# Edits to a minibinder against 5-hydroxyisourate hydrolase

The site posed a mixed chemical problem. On the target's strands, nonpolar Leu15, Pro130 and Leu132 lay alongside charged Arg21 and Arg55, while loops contributed Asp53 and the aromatic Tyr141. A binder had to cover oily surface while also satisfying charges and exposed backbone. The target was 5-hydroxyisourate hydrolase from Pleosporomycetidae, and the binder was a 65-residue miniprotein. All structures and binding changes were computed, not measured.

Target sequence: MSTTETKPPITCHVLDTTVGRPAPSIPVLLTLHNPPPSLSSNPLTFSAQTNSDGRVTSWTPTSPFSASSVENVFQSEEGGEQMWSLRFDTEGYFGGRGVDTFFPEVEVRFRIKECQRGLRGGRREHFHVPVLLGPFGYTTYRGS

Starting binder: MAYRYLVIITFENGTQLVIPMVSERPKEGILKVEGNKVYLIFHGPDSDAELEFDHAPEGTVRRLN

Co-folded model of the target and the binder:
Amino acid sequence: MSTTETKPPITCHVLDTTVGRPAPSIPVLLTLHNPPPSLSSNPLTFSAQTNSDGRVTSWTPTSPFSASSVENVFQSEEGGEQMWSLRFDTEGYFGGRGVDTFFPEVEVRFRIKECQRGLRGGRREHFHVPVLLGPFGYTTYRGS
Amino acid sequence: MAYRYLVIITFENGTQLVIPMVSERPKEGILKVEGNKVYLIFHGPDSDAELEFDHAPEGTVRRLN
């Protein structure tokens, strides 16, 4: 049996288009805006930083009292469509490089349907969110 | 030593992404097309970091400088 590593159902990747390189060490906040009431009456948040390759591949709950992982809430049988967001704290990244930016942060809001979580006969999908980052413009899309 | 590029990725449904990008690499080293996918290549610390665009049969690069 696989004993240790599972990729979380939501990942992201930040790439700096001004230099053609990954954007490391960017704080990222992942939010589930409509958690099942049995898990939380408030949005659930998870944090990470982009690694040296500009990726986030694991998440830490931000609440000291929350036992819920991204995997556990993603697989919840309660409720249908989930509303998620990723917030990238990009001001520090550009500021540390002496680059002025229009964006104090970048936030991407997306939905994940019940059938995309493997419920009710659906096939479980993976959600990858790349951000092609510039100081005065960015592009995001659902990646692979 | 740095080149400014305009990258155009065309998807199967005819829509396009237009991405301005700076890279130290020549244009042959920042984009590759394989079948129905385009890969945009960034220089990572140990190896290249590639972004995959699925359902994208066409990608072009225009150098601006």

Every edit was made in the binder. Each mutant was built on, and compared with, the best design at that point, called the template.

## p.Ile8Thr

Ile8, on the binder's first strand, had no steady target contact. Engineered into the template, p.Ile8Thr was predicted to preserve binding. Thr8 also stayed clear of the target, which probably explained the tolerance, although contacts shifted elsewhere. The edit was not kept.

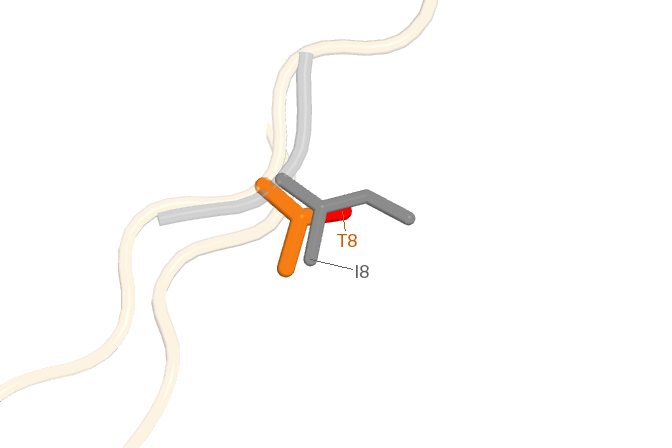
The p.Ile8Thr site, with the old side chain gray and the new one orange; target residues, blue in the close-ups, were too distant to draw. In every panel, a dashed line is a polar contact in that particular model; the description keeps to bonds found in a majority of the models.

## p.His43Asp

His43, on strand 4, formed a backbone-to-backbone hydrogen bond with target Gly20 and rested against target Arg21. The computed result for p.His43Asp was greatly impaired binding. No reliable pose emerged, so the cause was unclear, and the template stood.

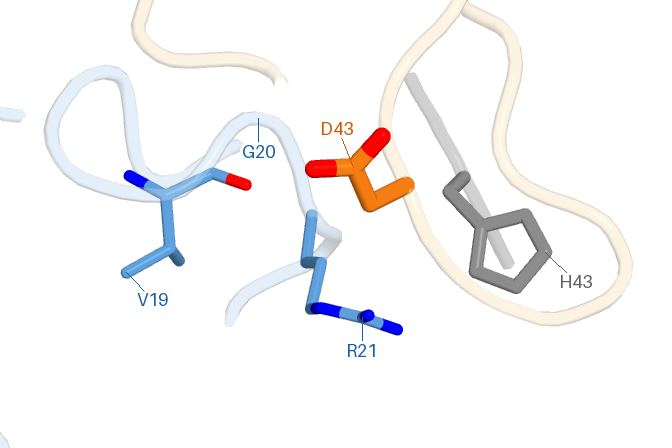
The p.His43Asp mutant laid onto the template's pose, beside target Val19, Gly20 and Arg21.

## p.Ala49Glu

Ala49, on strand 5, only grazed target His13, Leu15, Pro22 and Asp53. For predicted binding, p.Ala49Glu was neutral. Glu49 formed a salt bridge with target Arg55 but also pressed against the like-charged Asp53, so attraction and repulsion may have cancelled. Alanine was retained.

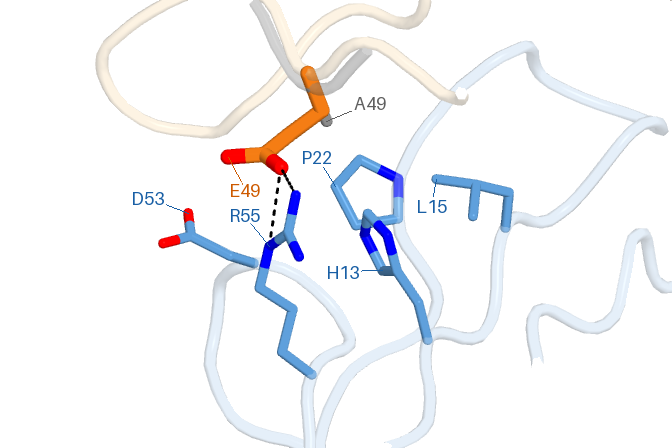
The p.Ala49Glu site with target His13, Leu15, Pro22, Asp53 and Arg55.

## p.Phe42Ser

Phe42, on strand 4, nestled among target Leu15, Thr17, Gly20, Arg21 and Leu132. Under p.Phe42Ser, predicted affinity fell steeply. The mutant could not be placed with confidence and was discarded. A small polar side chain presumably could not replace the ring's broad nonpolar surface.

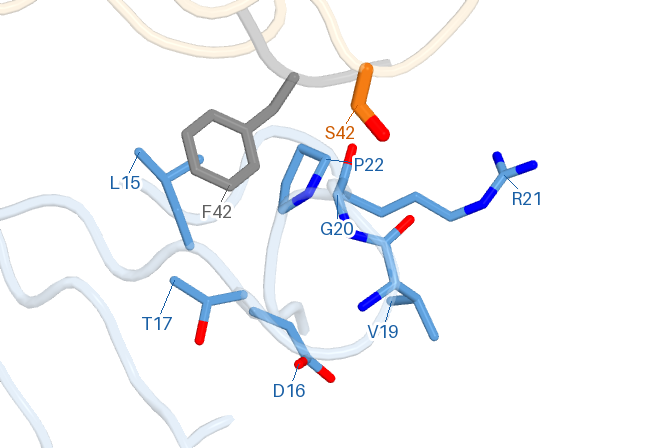
The p.Phe42Ser mutant laid onto the template's pose, near target Leu15, Thr17, Gly20 and Arg21.

## p.Met21Val

Met21, on strand 2, brushed target Thr17 and Gly20. The p.Met21Val edit left predicted affinity essentially unchanged. Val21 settled against Thr17, apparently too marginal a contact to matter, and was not carried forward.

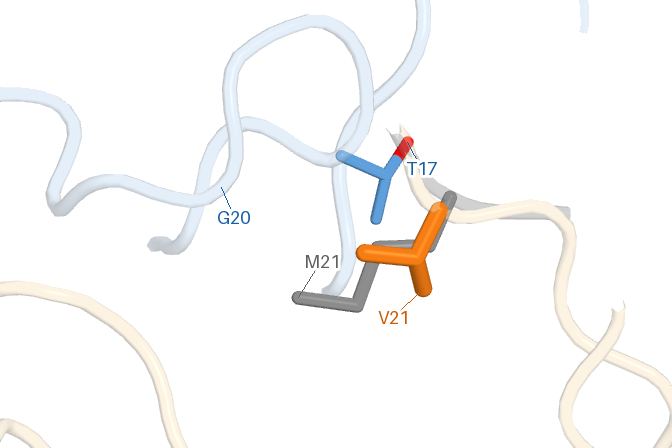
The p.Met21Val site with target Thr17 and Gly20.

## p.His43Asn

This edit put a neutral amide in place of the histidine that met target Gly20 and Arg21. Introduced into the template, p.His43Asn was predicted to loosen binding severely. Again there was no trustworthy pose, and His43 stayed. Since asparagine and aspartate fared alike in this background, negative charge alone was an unlikely explanation.

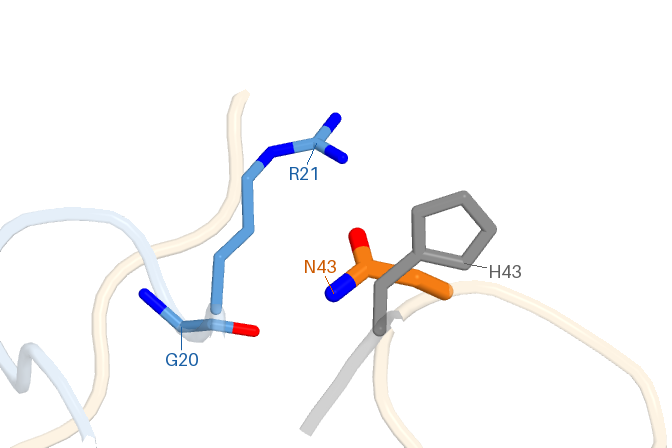
The p.His43Asn mutant laid onto the template's pose, beside target Gly20 and Arg21.

## p.Phe53Trp

Binder Phe53, on strand 5, lay against target Tyr141. The prediction for p.Phe53Trp was sharply impaired binding. The complex could not be modelled reliably, and the edit was dropped. The larger indole may not have fitted beside Tyr141.

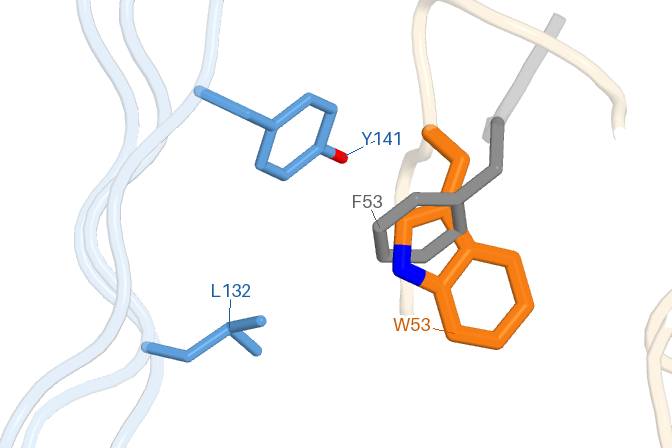
The p.Phe53Trp mutant laid onto the template's pose, near target Leu132 and Tyr141.

## p.Ala49Tyr

Here a phenol replaced the methyl group that skimmed target His13, Leu15, Pro22 and Asp53. For modelled binding, p.Ala49Tyr was detrimental. Tyr49 leaned on target Asp53 and hydrogen-bonded to it, but binder Phe42 lost touch with target Thr17. The new bond perhaps did not repay the cost of accommodating the ring, and the edit was set aside.

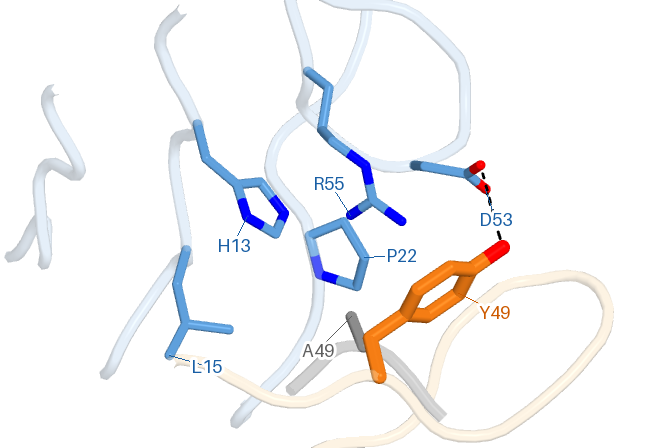
The p.Ala49Tyr site with target His13, Leu15, Pro22, Asp53 and Arg55.

## p.Phe53Tyr

This edit added a hydroxyl to the binder ring facing target Tyr141. Under p.Phe53Tyr, expected affinity went down. Tyr53 still lay against Tyr141, so the contacts did not explain the decline. Together with the tryptophan result, it suggested a preference for a plain ring without added bulk or polarity. Phe53 remained.

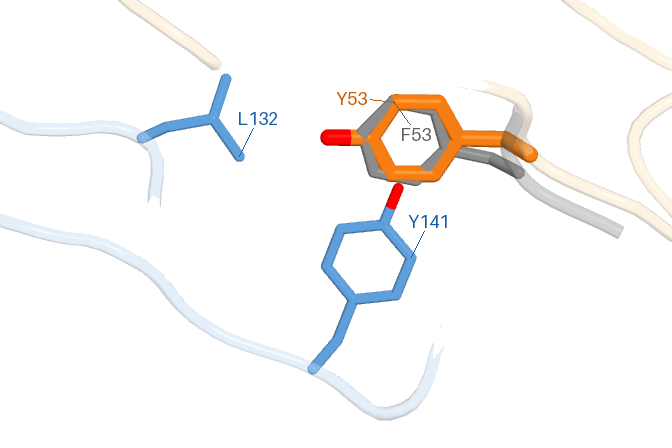
The p.Phe53Tyr site with target Leu132 and Tyr141.

## p.Leu51Ile

Leu51, on strand 5, covered target Leu15, Pro130 and Leu132. The p.Leu51Ile edit kept predicted affinity about the same. Ile51 retained those partners and also reached target Tyr141, so the isomers appeared interchangeable. The template was unchanged.

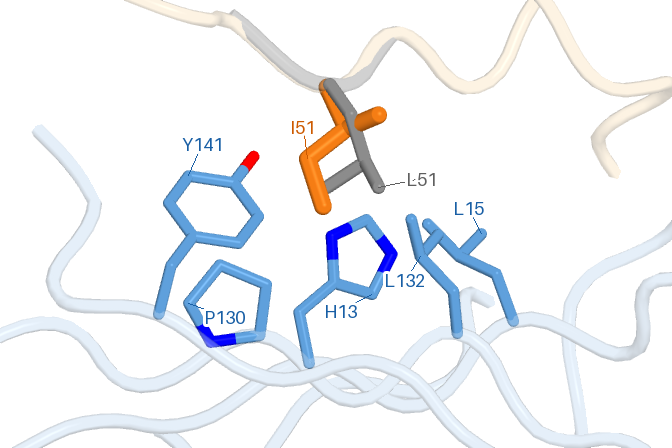
The p.Leu51Ile site with target Leu15, Pro130, Leu132 and Tyr141.

## p.Met21Gln/p.Val22Met

Binder Met21 lightly touched target Thr17 and Gly20, while binder Val22 made backbone hydrogen bonds to both and sat against target Thr18. Built into the template, the pair was predicted to weaken binding drastically. It yielded no dependable pose and was rejected. Losing a β-branched residue, which favors strand geometry, may have disturbed the backbone pairing, but neither edit was tested alone.

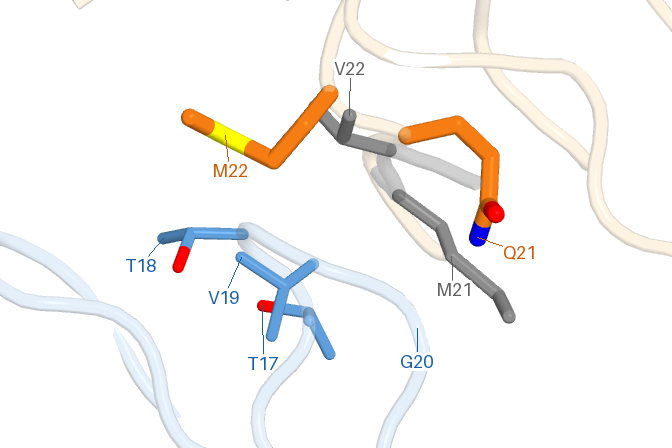
The p.Met21Gln/p.Val22Met mutant laid onto the template's pose, near target Thr17, Thr18, Val19 and Gly20.

## p.Glu24Met/p.Leu51Tyr

Glu24, in a binder loop, formed a salt bridge with target Arg21, and binder Leu51 covered target Leu15, Pro130 and Leu132. The model returned much poorer binding for this pair. The pose was uncertain, and neither edit was kept. Loss of the charge pair, crowding by tyrosine, or both could have been responsible.

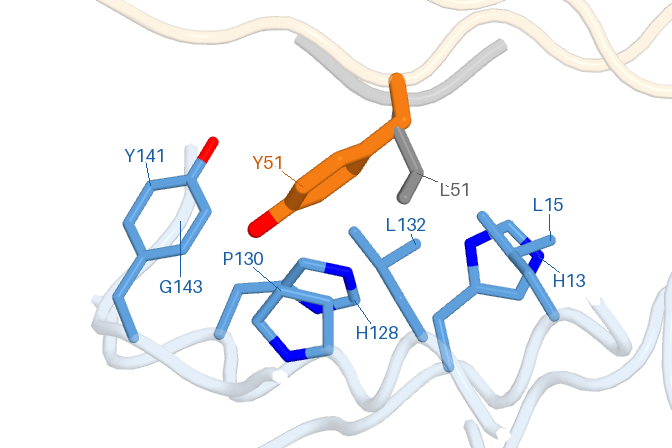
The p.Leu51Tyr site of the double mutant, with target Leu15, Pro130, Leu132 and Tyr141.

## p.Leu51Thr

A smaller, hydroxyl-bearing residue replaced the leucine over target Leu15, Pro130 and Leu132. For predicted binding, p.Leu51Thr was beneficial. Thr51 kept Leu15, gave up the other nonpolar partners and hydrogen-bonded to target Tyr141. Elsewhere, binder Glu50 gained a backbone hydrogen bond to target Arg55, while binder Glu52 lost its bond to Tyr141.

Because similarly branched isoleucine had been neutral, the hydroxyl or the smaller size probably supplied the gain. This mutant became the template.

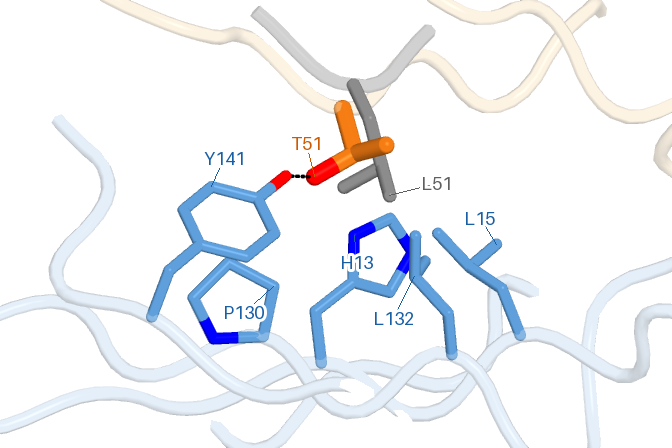
The p.Leu51Thr site with target Leu15, Pro130, Leu132 and Tyr141.

## p.Phe42Leu

In the new template, leucine replaced the ring lodged among target Leu15, Thr17, Gly20, Arg21 and Leu132. Under p.Phe42Leu, computed affinity dropped sharply. No convincing pose was found, and Phe42 stayed. Hydrophobicity alone seemed insufficient; the ring's size and flat shape probably mattered too.

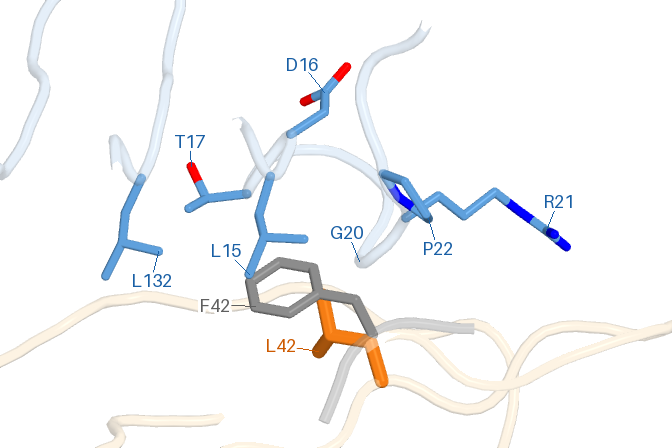
The p.Phe42Leu site with target Leu15, Thr17, Gly20, Arg21 and Leu132.

## p.Phe42Ser with Thr51 present

Serine was tried again in place of the ring that spanned target Leu15, Thr17, Gly20, Arg21 and Leu132. The edit greatly lowered predicted affinity. This time a pose was obtained, in which Ser42 only skimmed target Leu15, Gly20, Arg21 and Pro22. Binder Met21 and Leu40 moved onto target Leu15, while binder Thr51 lost both Leu15 and its bond to Tyr141. The ring thus appeared to hold neighboring contacts in place as well, and it was retained.

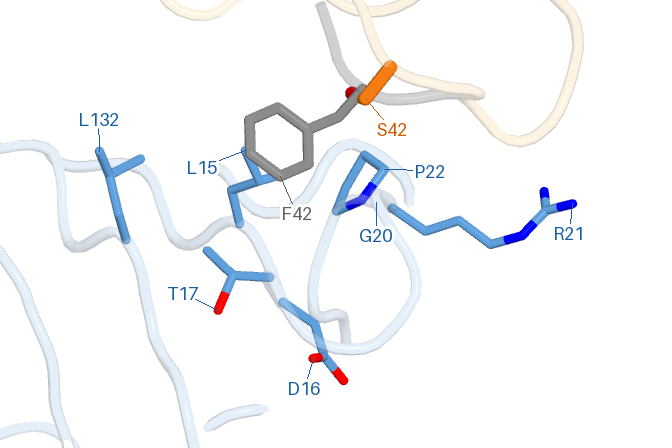
The p.Phe42Ser site with target Leu15, Gly20, Arg21, Pro22 and Leu132.

## p.Ile8Thr/p.His55Asn

Neither Ile8 nor His55, a binder loop residue, had steady contact with the target. Engineered together into the template, these edits were predicted to tighten binding. Neither new residue engaged the target, although binder His43 picked up contact with target Arg21, so any effect was probably indirect. The p.Ile8Thr edit had been neutral in the starting design, but p.His55Asn was never tested alone, and credit could not be assigned. Both were carried forward.

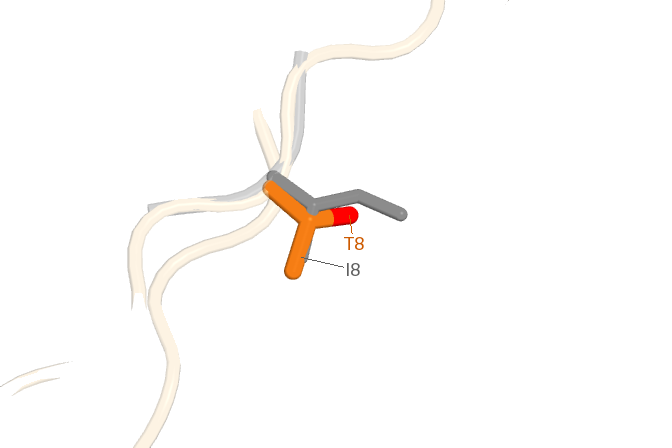
The p.Ile8Thr site of the double mutant, with no target residue close enough to draw.

## p.His43Asp with Thr8, Thr51 and Asn55 present

His43 still paired with the backbone of target Gly20 and rested on target Arg21. The computed result for p.His43Asp in this template was improved binding. Asp43 kept the backbone bond but no longer lay against Arg21. A carboxylate near that arginine might be favorable, yet no salt bridge appeared, and the same edit had been very damaging in the starting design. The contacts did not explain the reversal; the intervening edits may have changed what this position tolerated. The mutant became the template.

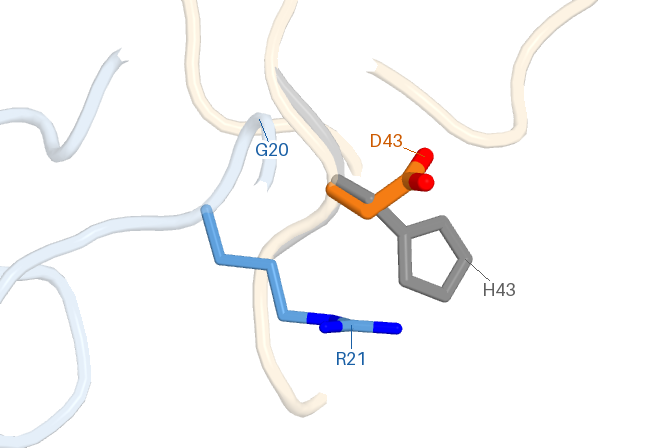
The p.His43Asp site with target Gly20 and Arg21.

## p.Ala49Met

In this template, binder Ala49 sat against target Pro22. For predicted binding, p.Ala49Met was strongly detrimental. Met49 reached target Asp53 and Arg55, whose charges it could not complement. Binder Phe42 shifted toward target His13 and Pro22, losing Thr17, Gly20 and Leu132. As with tyrosine, a large uncharged side chain here seemed to unsettle that ring, and the edit was not kept.

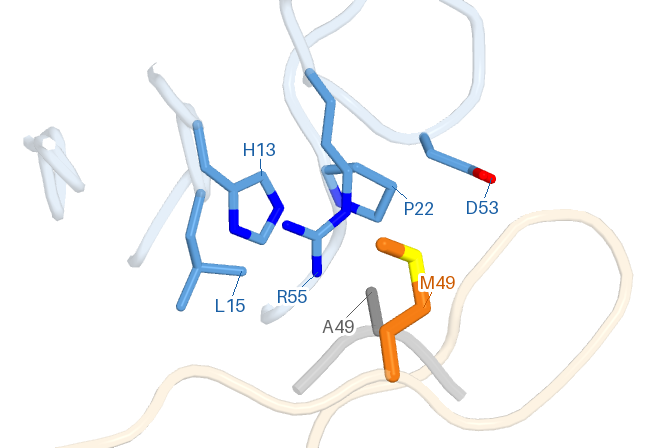
The p.Ala49Met site with target His13, Leu15, Pro22, Asp53 and Arg55.

## The resulting design

The best design carried p.Ile8Thr/p.His43Asp/p.Leu51Thr/p.His55Asn. It was predicted to bind far better than the starting binder, and its interface was modelled with confidence.

Final binder: MAYRYLVTITFENGTQLVIPMVSERPKEGILKVEGNKVYLIFDGPDSDAETEFDNAPEGTVRRLN

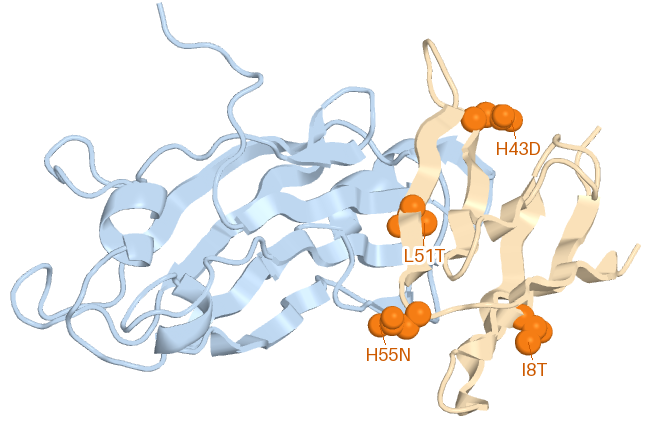
The final complex, with the target pale blue, the binder pale orange and the side chains that differ from the start as orange spheres.

## What the predictions favored at this site

The predictions favored phenylalanine at binder position 42, against target Leu15, Thr17, Gly20, Arg21 and Leu132, and at binder position 53, against target Tyr141. Leucine and serine at 42, and tyrosine and tryptophan at 53, were substitutions to avoid. At binder position 51, they favored threonine, which combined nonpolar contact with target Leu15 and a hydrogen bond to target Tyr141.

Backbone hydrogen bonds also carried the modelled interface, joining binder Val22 to target Thr17 and Gly20, binder Asp43 to target Gly20, and binder Glu50 and Glu52 to target Arg55 and Tyr141, respectively. Binder Glu24 bridged to target Arg21. Val22 and Glu24 seemed prudent to keep, although each was changed only in a double mutant. Binder Leu17 and Ile19 covered target Thr139 and Leu132 and were never varied.

At binder position 49, alanine sufficed and glutamate was tolerated, whereas large uncharged residues were disfavored. Aspartate at binder position 43 was favored only once Thr8, Thr51 and Asn55 were present, so its predicted benefit should not be assumed in another background.